Scientist: The target is an HTH arsR-type domain-containing protein: MTTVANPDTGRALDHPAREQIRVEAVLQALADPIRLRIVREIADRGELPCGVLDLPVSKSTCTHHYRVLRESGVIHQRCVGTSRMNTLRKEDLDALFPGLMDGVLAAPRD
The starting binder is an antibody Fv: VH: QITLKESGPTLVKPTQTLTLTCTFSGFSISKSGFGASWIRQPPGKALEWLASIYYLDSKYYNPSLKSRLTVTKDTSKNQVVLTMTNMDPVDTATYYCARYYRYGYAYWGQGTLVTVSS VL: DIQMTQSPSSLSTSVGDRVTITCRASQDIRGLLAWYQQKPGKAPKLLIYDASSLASGVASRFSGSGSGTDFTFTISSLQPEDVATYFCQQKRSDLLTFGQGTKLEIK

Structure prediction before any mutation:
Amino acid sequence: MTTVANPDTGRALDHPAREQIRVEAVLQALADPIRLRIVREIADRGELPCGVLDLPVSKSTCTHHYRVLRESGVIHQRCVGTSRMNTLRKEDLDALFPGLMDGVLAAPRD
Amino acid sequence: QITLKESGPTLVKPTQTLTLTCTFSGFSISKSGFGASWIRQPPGKALEWLASIYYLDSKYYNPSLKSRLTVTKDTSKNQVVLTMTNMDPVDTATYYCARYYRYGYAYWGQGTLVTVSS
Amino acid sequence: DIQMTQSPSSLSTSVGDRVTITCRASQDIRGLLAWYQQKPGKAPKLLIYDASSLASGVASRFSGSGSGTDFTFTISSLQPEDVATYFCQQKRSDLLTFGQGTKLEIK
């Protein structure tokens, strides 16, 4: 009897379509200081590979944060070789929630 | 049509401060996703990255030159400005500005040759 | 600091030949590498991004491959207009670095 492991499809990442993005999911994804810093850095740079930011958390915690941002519709991830490149879904978020992301990005941080 | 143009002095004496301006046309530097870099090339030599500045004003500098470099942006004039202090003849190079975007440097200015000599 | 080393430093070959240029990174840059063409007196032109993706408007004879530390740039059939210097550039780090360049000539 052979147990079949589920295939890993890490190159094909799940993203919600624009119409599936919910404001409460976006707000929950942004309600974390680490995720806010990640989002600010992605917005600033236009595109950011995973693992470039020096975040004060474990690697597995970083992976979780990027997943929360992706599944909420805040960021888009694409695979480039062994890297995941992150962009802000600002066009989608601005169309759905005018002014929300501009307000978040303008918020002061210590 | 996005274009970039470097402007500033073409001759600088040793110890003087160089100020170069990159003017963007066809793109607003206050727009999300903006990034720009200064890159120089001494005659016949490799390209050397100097500094980068991004949409939310984060800045990065070549560590070997960091104490001499300042990069800023002036959104009202749609310009990025590089200041490099204590110029030396070894700093003679063509200075480029280039738009940094997710695919790398797809847009470059024509470059300006800066000669540092007595 | 990530050093980029190109090989060869110069190359002279015939129209129609296959050209291969290599670039080695001092540490893993995954696929975050670009190739540029530079003709005398001109700014560099982006040819390849993300190691293997062709930039808009670039001829299909140009290609790139590799990941990690070893990368290859290829011109499948050299044309006279391809005489130039070619550079690699990594974007894995905030501290961007270029290869020293490969000067390509036609004999």
How does it sit?

Colleague: The structures and binding effects here are all computed, with no experimental measurements. H: and L: mark the antibody's heavy and light chains, each numbered sequentially; target residues have no prefix. In CDR-H2, H:Y54, H:Y55, H:L56 and H:S58 gather around D44, and H:R102 lies against E47. L:L32 rests on P49 and M85, L:R30 meets S83, and salt bridges join L:D50 to R78 and L:D94 to R45.

Scientist: The first candidate changes D to T at position L:94, the partner of R45. What happens?

Colleague: Computed binding goes up, and this becomes the working design. Threonine gives up the salt bridge and only grazes R45, so the contacts don't explain the gain.

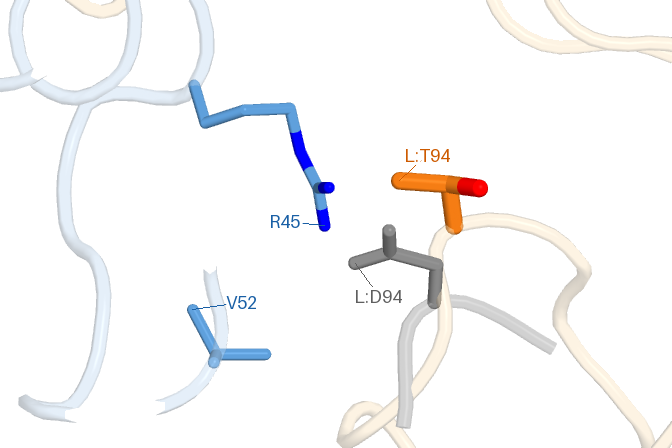
D to T at position L:94 near R45 and V52, with the old side chain gray, the new one orange and target residues blue. Throughout, dashed lines are the polar contacts of just the one model drawn; the text goes by what most predictions agree on, which may be fewer bonds.

Scientist: What about Y to Q at position H:54 with L to F at position L:32? The tyrosine touches D44 and R45, the leucine P49 and M85.

Colleague: Computed binding is about level, so neither is kept. H:Q54 hydrogen-bonds to the D44 backbone, and L:F32 meets P49 and V52. The pose shifts, pairing L:R92 with D54 but separating L:D50 from R78 and V80, changes that may offset each other.

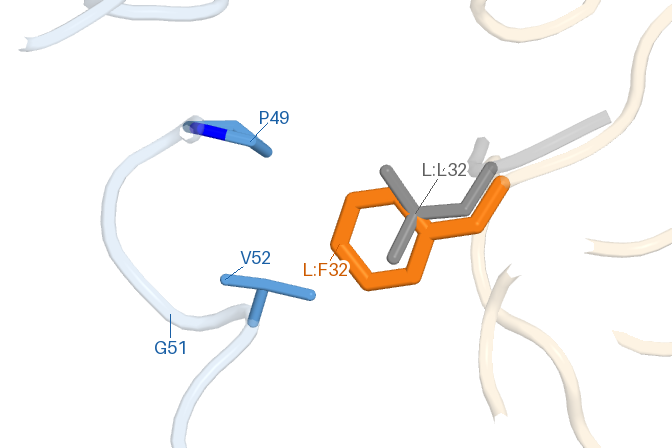
L to F at position L:32 near P49, G51 and V52, with the old binder laid onto the new pose.

Scientist: H:S32 sits against K90. How does S to Y at position H:32 fare?

Colleague: It is predicted to strengthen binding and is carried forward. Tyrosine reaches A43 and L88 as well as K90, probably covering nonpolar surface that serine cannot. H:Y101 also gains contact with G46, and H:R102 with T87.

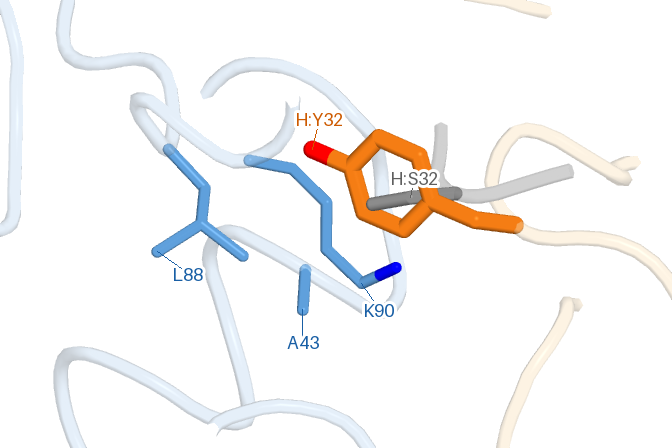
S to Y at position H:32, beside A43, L88 and K90.

Scientist: Suppose that ring changes, Y to H at position H:32, along with S to N at position H:58, where serine hydrogen-bonds to D44?

Colleague: Computed binding goes down sharply, and both are dropped. No reliable pose emerges, so neither substitution can be singled out.

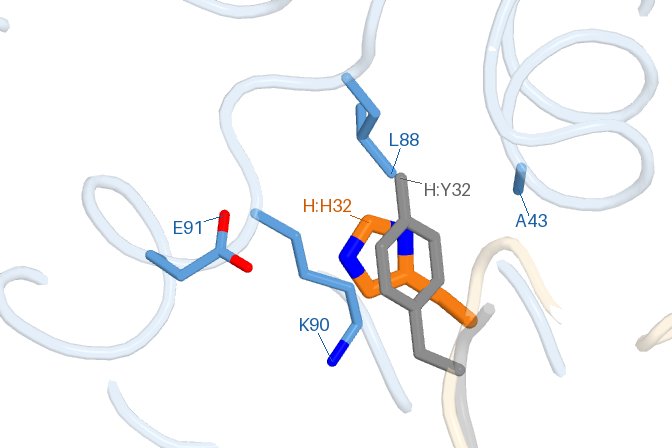
Y to H at position H:32, with A43, L88, K90 and E91.

Scientist: H:L56 touches R40 and D44, while H:R102 touches G46, E47 and T87. What of L to N at position H:56 plus R to L at position H:102?

Colleague: The pair is predicted to weaken binding greatly, so the working design stands. The antibody cannot be placed with confidence; disturbed packing at either site might be responsible.

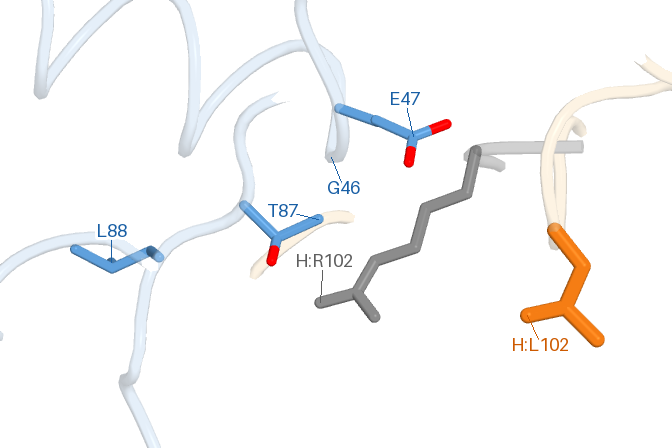
R to L at position H:102 near G46, E47 and T87, with the variant laid onto the earlier design's pose.

Scientist: And changing only that arginine, R to S at position H:102?

Colleague: Computed binding goes down, so arginine stays. Serine hydrogen-bonds to E47 but misses G46 and T87, suggesting that reach matters here. L:R30 also loses S83, and L:K91 loses a salt bridge to E47.

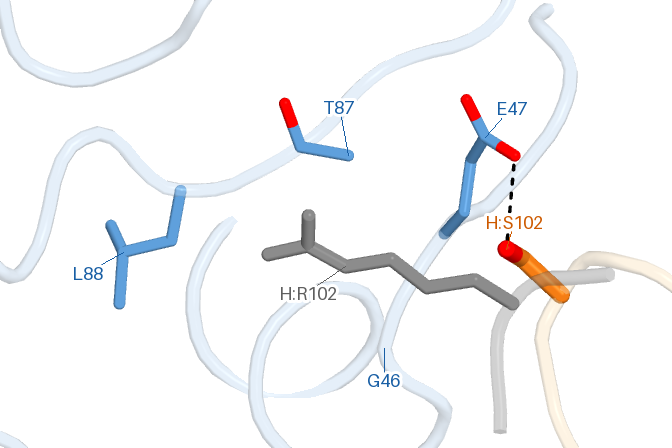
R to S at position H:102, beside G46, E47 and T87.

Scientist: Take Y to F at position H:54 and Y to R at position H:55. The former tyrosine lies on D44 and R45; the latter has a backbone hydrogen bond to D44.

Colleague: This candidate is predicted to weaken binding severely and is set aside. Without a trustworthy pose, the contacts offer no explanation.

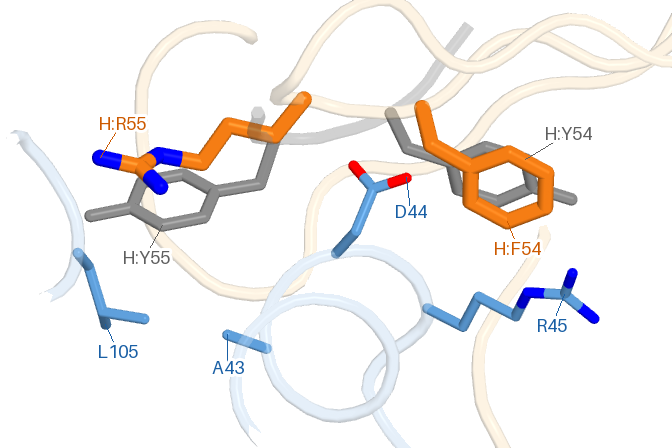
Y to F at position H:54 and Y to R at position H:55, near A43, D44 and R45.

Scientist: L:R30 hydrogen-bonds to the C50 backbone and touches S83, while L:R92 just brushes V52. What do R to Q at position L:30 and R to L at position L:92 do?

Colleague: Together they are predicted to strengthen binding, and both join the working design. Glutamine hydrogen-bonds to S83, leucine settles against V52, and H:Y55 engages D44 more fully. Leucine plausibly suits the nonpolar valine, but the credit can't be divided.

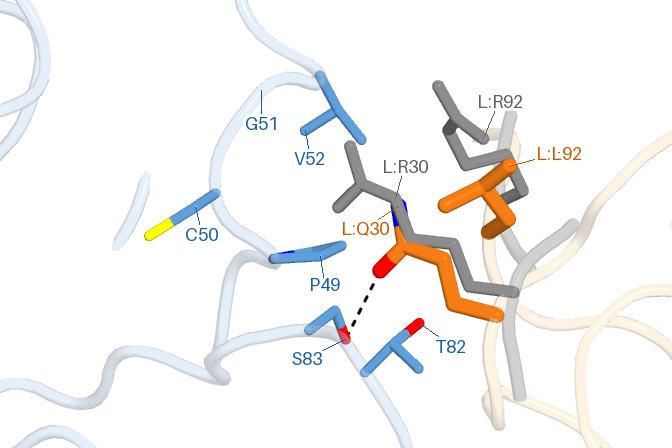
R to Q at position L:30 and R to L at position L:92, with C50, V52 and S83.

Scientist: How about Y to S at position H:32 with R to S at position H:102? Tyrosine covers A43, L88 and K90, and arginine now covers E47 and T87.

Colleague: Computed binding goes down, and neither is adopted. H:S32 retains only K90 and H:S102 only E47, which suggests that serine is too short for these sites.

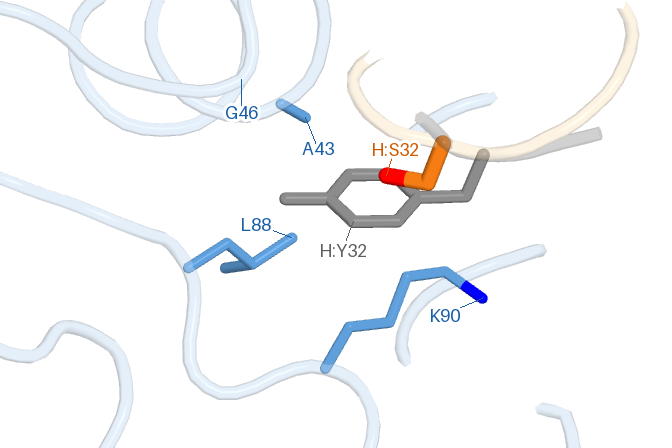
Y to S at position H:32, near A43, L88 and K90.

Scientist: L:T94 now rests on R45. What follows from T to D at position L:94?

Colleague: Computed binding is essentially unchanged, so threonine remains. The salt bridge to R45 returns, while L:K91 comes near the similarly charged R78. Neither comparison at this position shows a net advantage for the bridge.

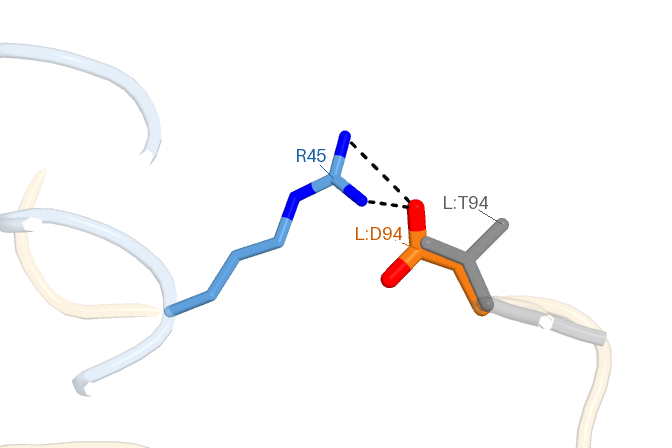
T to D at position L:94, beside R45.

Scientist: Consider Y to T at position H:103 with Q to R at position L:30. The tyrosine hardly reaches E47, and the glutamine hydrogen-bonds to S83.

Colleague: Computed binding goes up, and both are kept. H:T103 has no persistent target contact, while L:R30 regains the C50 backbone. H:R102 adds a hydrogen bond to the G46 backbone, though H:Y55 loses its backbone-to-backbone bond with D44. A smaller neighbour may help H:R102 settle, but either substitution could account for the gain.

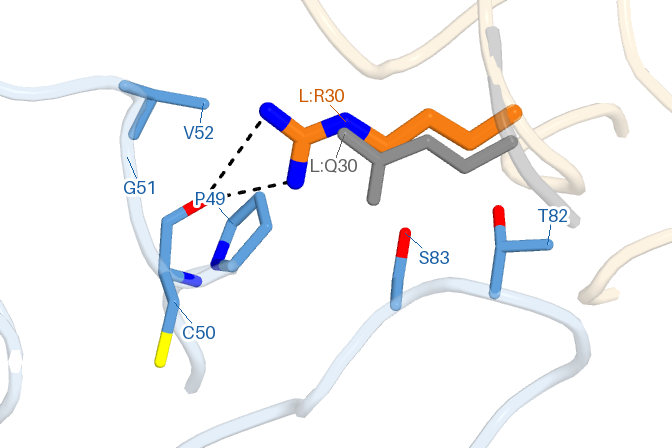
Q to R at position L:30, with C50, T82 and S83.

Scientist: L:D50 pairs with R78 and touches V80, but it also lies near the negative E47. What does D to L at position L:50 give?

Colleague: It is predicted to weaken binding, so aspartate stays. Leucine keeps only V80, and the bond from H:R102 to G46 disappears. The salt bridge seems to outweigh any repulsion from E47.

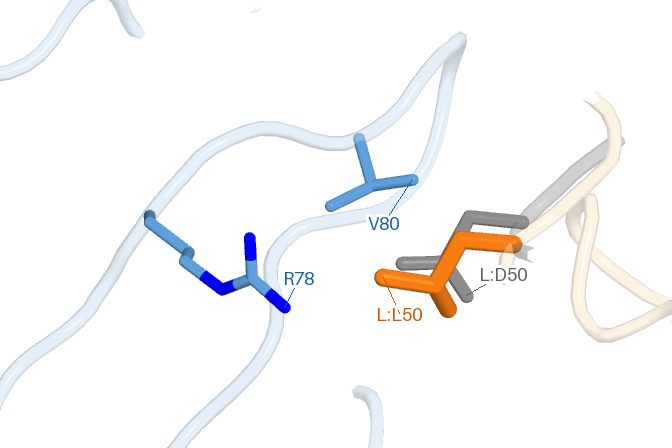
D to L at position L:50, beside R78 and V80.

Scientist: And L to Y at position H:56 with T to D at position L:94? Leucine lies on R40 and D44, threonine on R45.

Colleague: Computed binding goes down, leaving the working design as it is. In a shifted pose, H:Y56 meets A43, L105 and A106 and hydrogen-bonds to D102. L:D94 pairs with R45 but approaches the negative E41. Although H:Y60 gains hydrogen bonds to E41 and D44, positions H:55 and H:56 both let go of D44, perhaps costing more than the new contacts supply.

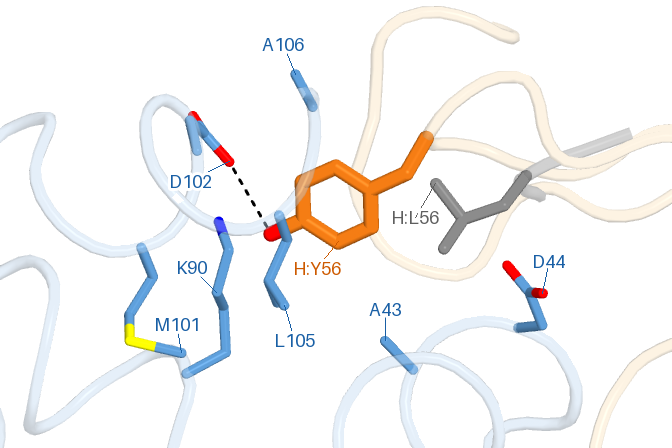
L to Y at position H:56, near A43, D44, D102 and L105.

Scientist: L:L32 spans P49 and M85. What about L to V at position L:32?

Colleague: That substitution is predicted to weaken binding and is not kept. Valine holds M85 but appears too short for P49, which L:L92 now touches instead.

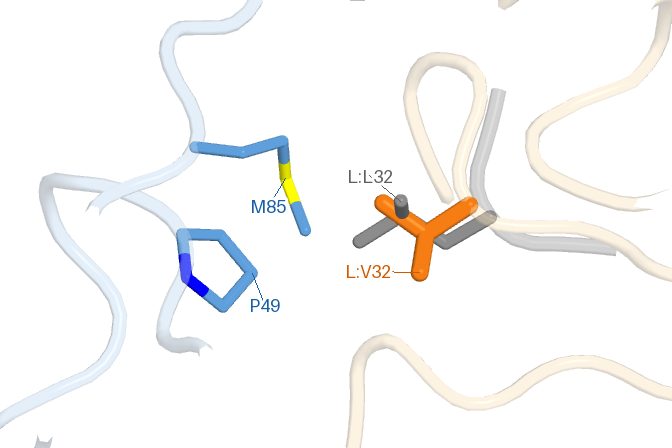
L to V at position L:32, with P49 and M85.

Scientist: Another candidate has Y to T at position H:54 and Y to F at position H:55. Both tyrosines contact D44, and H:Y54 also contacts R45.

Colleague: Computed binding goes down steeply, so both tyrosines remain. Threonine hydrogen-bonds to D44 but loses R45, and phenylalanine trades D44 for A43. H:R102 comes away from G46 and T87, hinting that the tyrosine pair helps seat the wider interface.

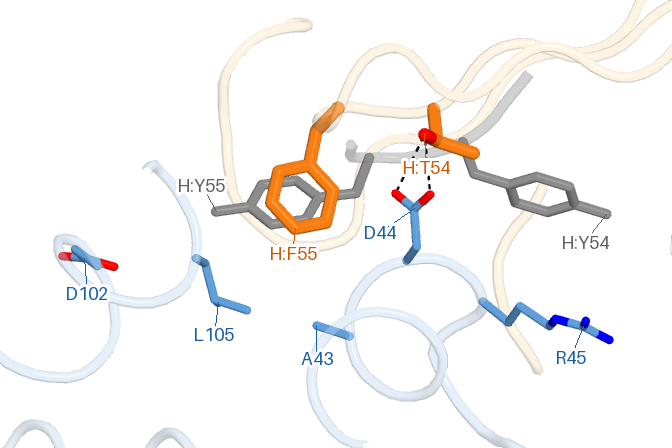
Y to T at position H:54 and Y to F at position H:55, near A43, D44 and R45.

Scientist: H:Y60 only skims E41 and R45. How does Y to E at position H:60 turn out?

Colleague: Computed binding holds about steady, and tyrosine is retained. Glutamate forms a salt bridge with R45, whose benefit may be cancelled by the cost of stripping water from the charges.

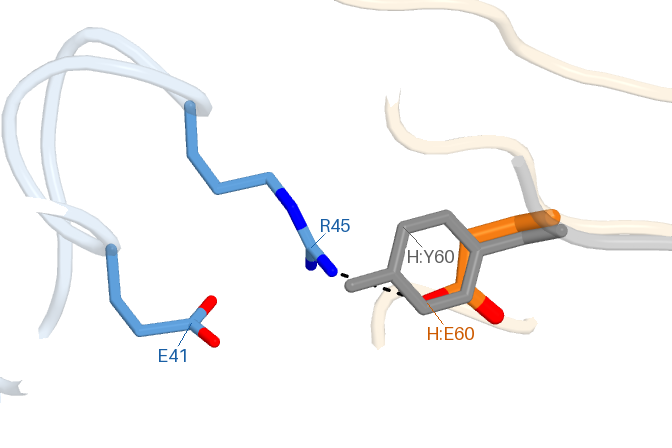
Y to E at position H:60, beside E41 and R45.

Scientist: Which design comes out best overall?

Colleague: The one carrying H:Y32, H:T103, L:L92 and L:T94, with L:R30 restored. Its modelled interface is confident, and its computed binding is far above the start's. Its sequence is: VH: QITLKESGPTLVKPTQTLTLTCTFSGFSISKYGFGASWIRQPPGKALEWLASIYYLDSKYYNPSLKSRLTVTKDTSKNQVVLTMTNMDPVDTATYYCARYYRTGYAYWGQGTLVTVSS VL: DIQMTQSPSSLSTSVGDRVTITCRASQDIRGLLAWYQQKPGKAPKLLIYDASSLASGVASRFSGSGSGTDFTFTISSLQPEDVATYFCQQKLSTLLTFGQGTKLEIK

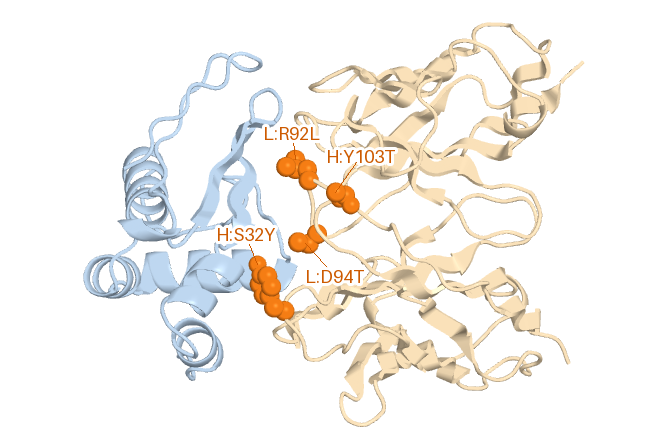
The whole final complex, with the target pale blue, the binder pale orange and side chains that differ from the start as orange spheres.

Scientist: So what does this target want from a binder?

Colleague: The predictions favor surrounding D44 with packing and hydrogen bonds from H:Y54, H:Y55, H:L56 and H:S58, though those positions change only in paired substitutions. Single substitutions support a large aromatic at H:32 for A43, L88 and K90, a long arginine at H:102 across G46, E47 and T87, leucine at L:32 for P49 and M85, and an acid at L:50 facing R78. Leucine at L:92 against V52 and a small residue at H:103 are favored less certainly. The predictions argue against shortening H:32, H:102 or L:32, making L:50 nonpolar, or loosening the hold on D44, and they show no gain from adding salt bridges to R45.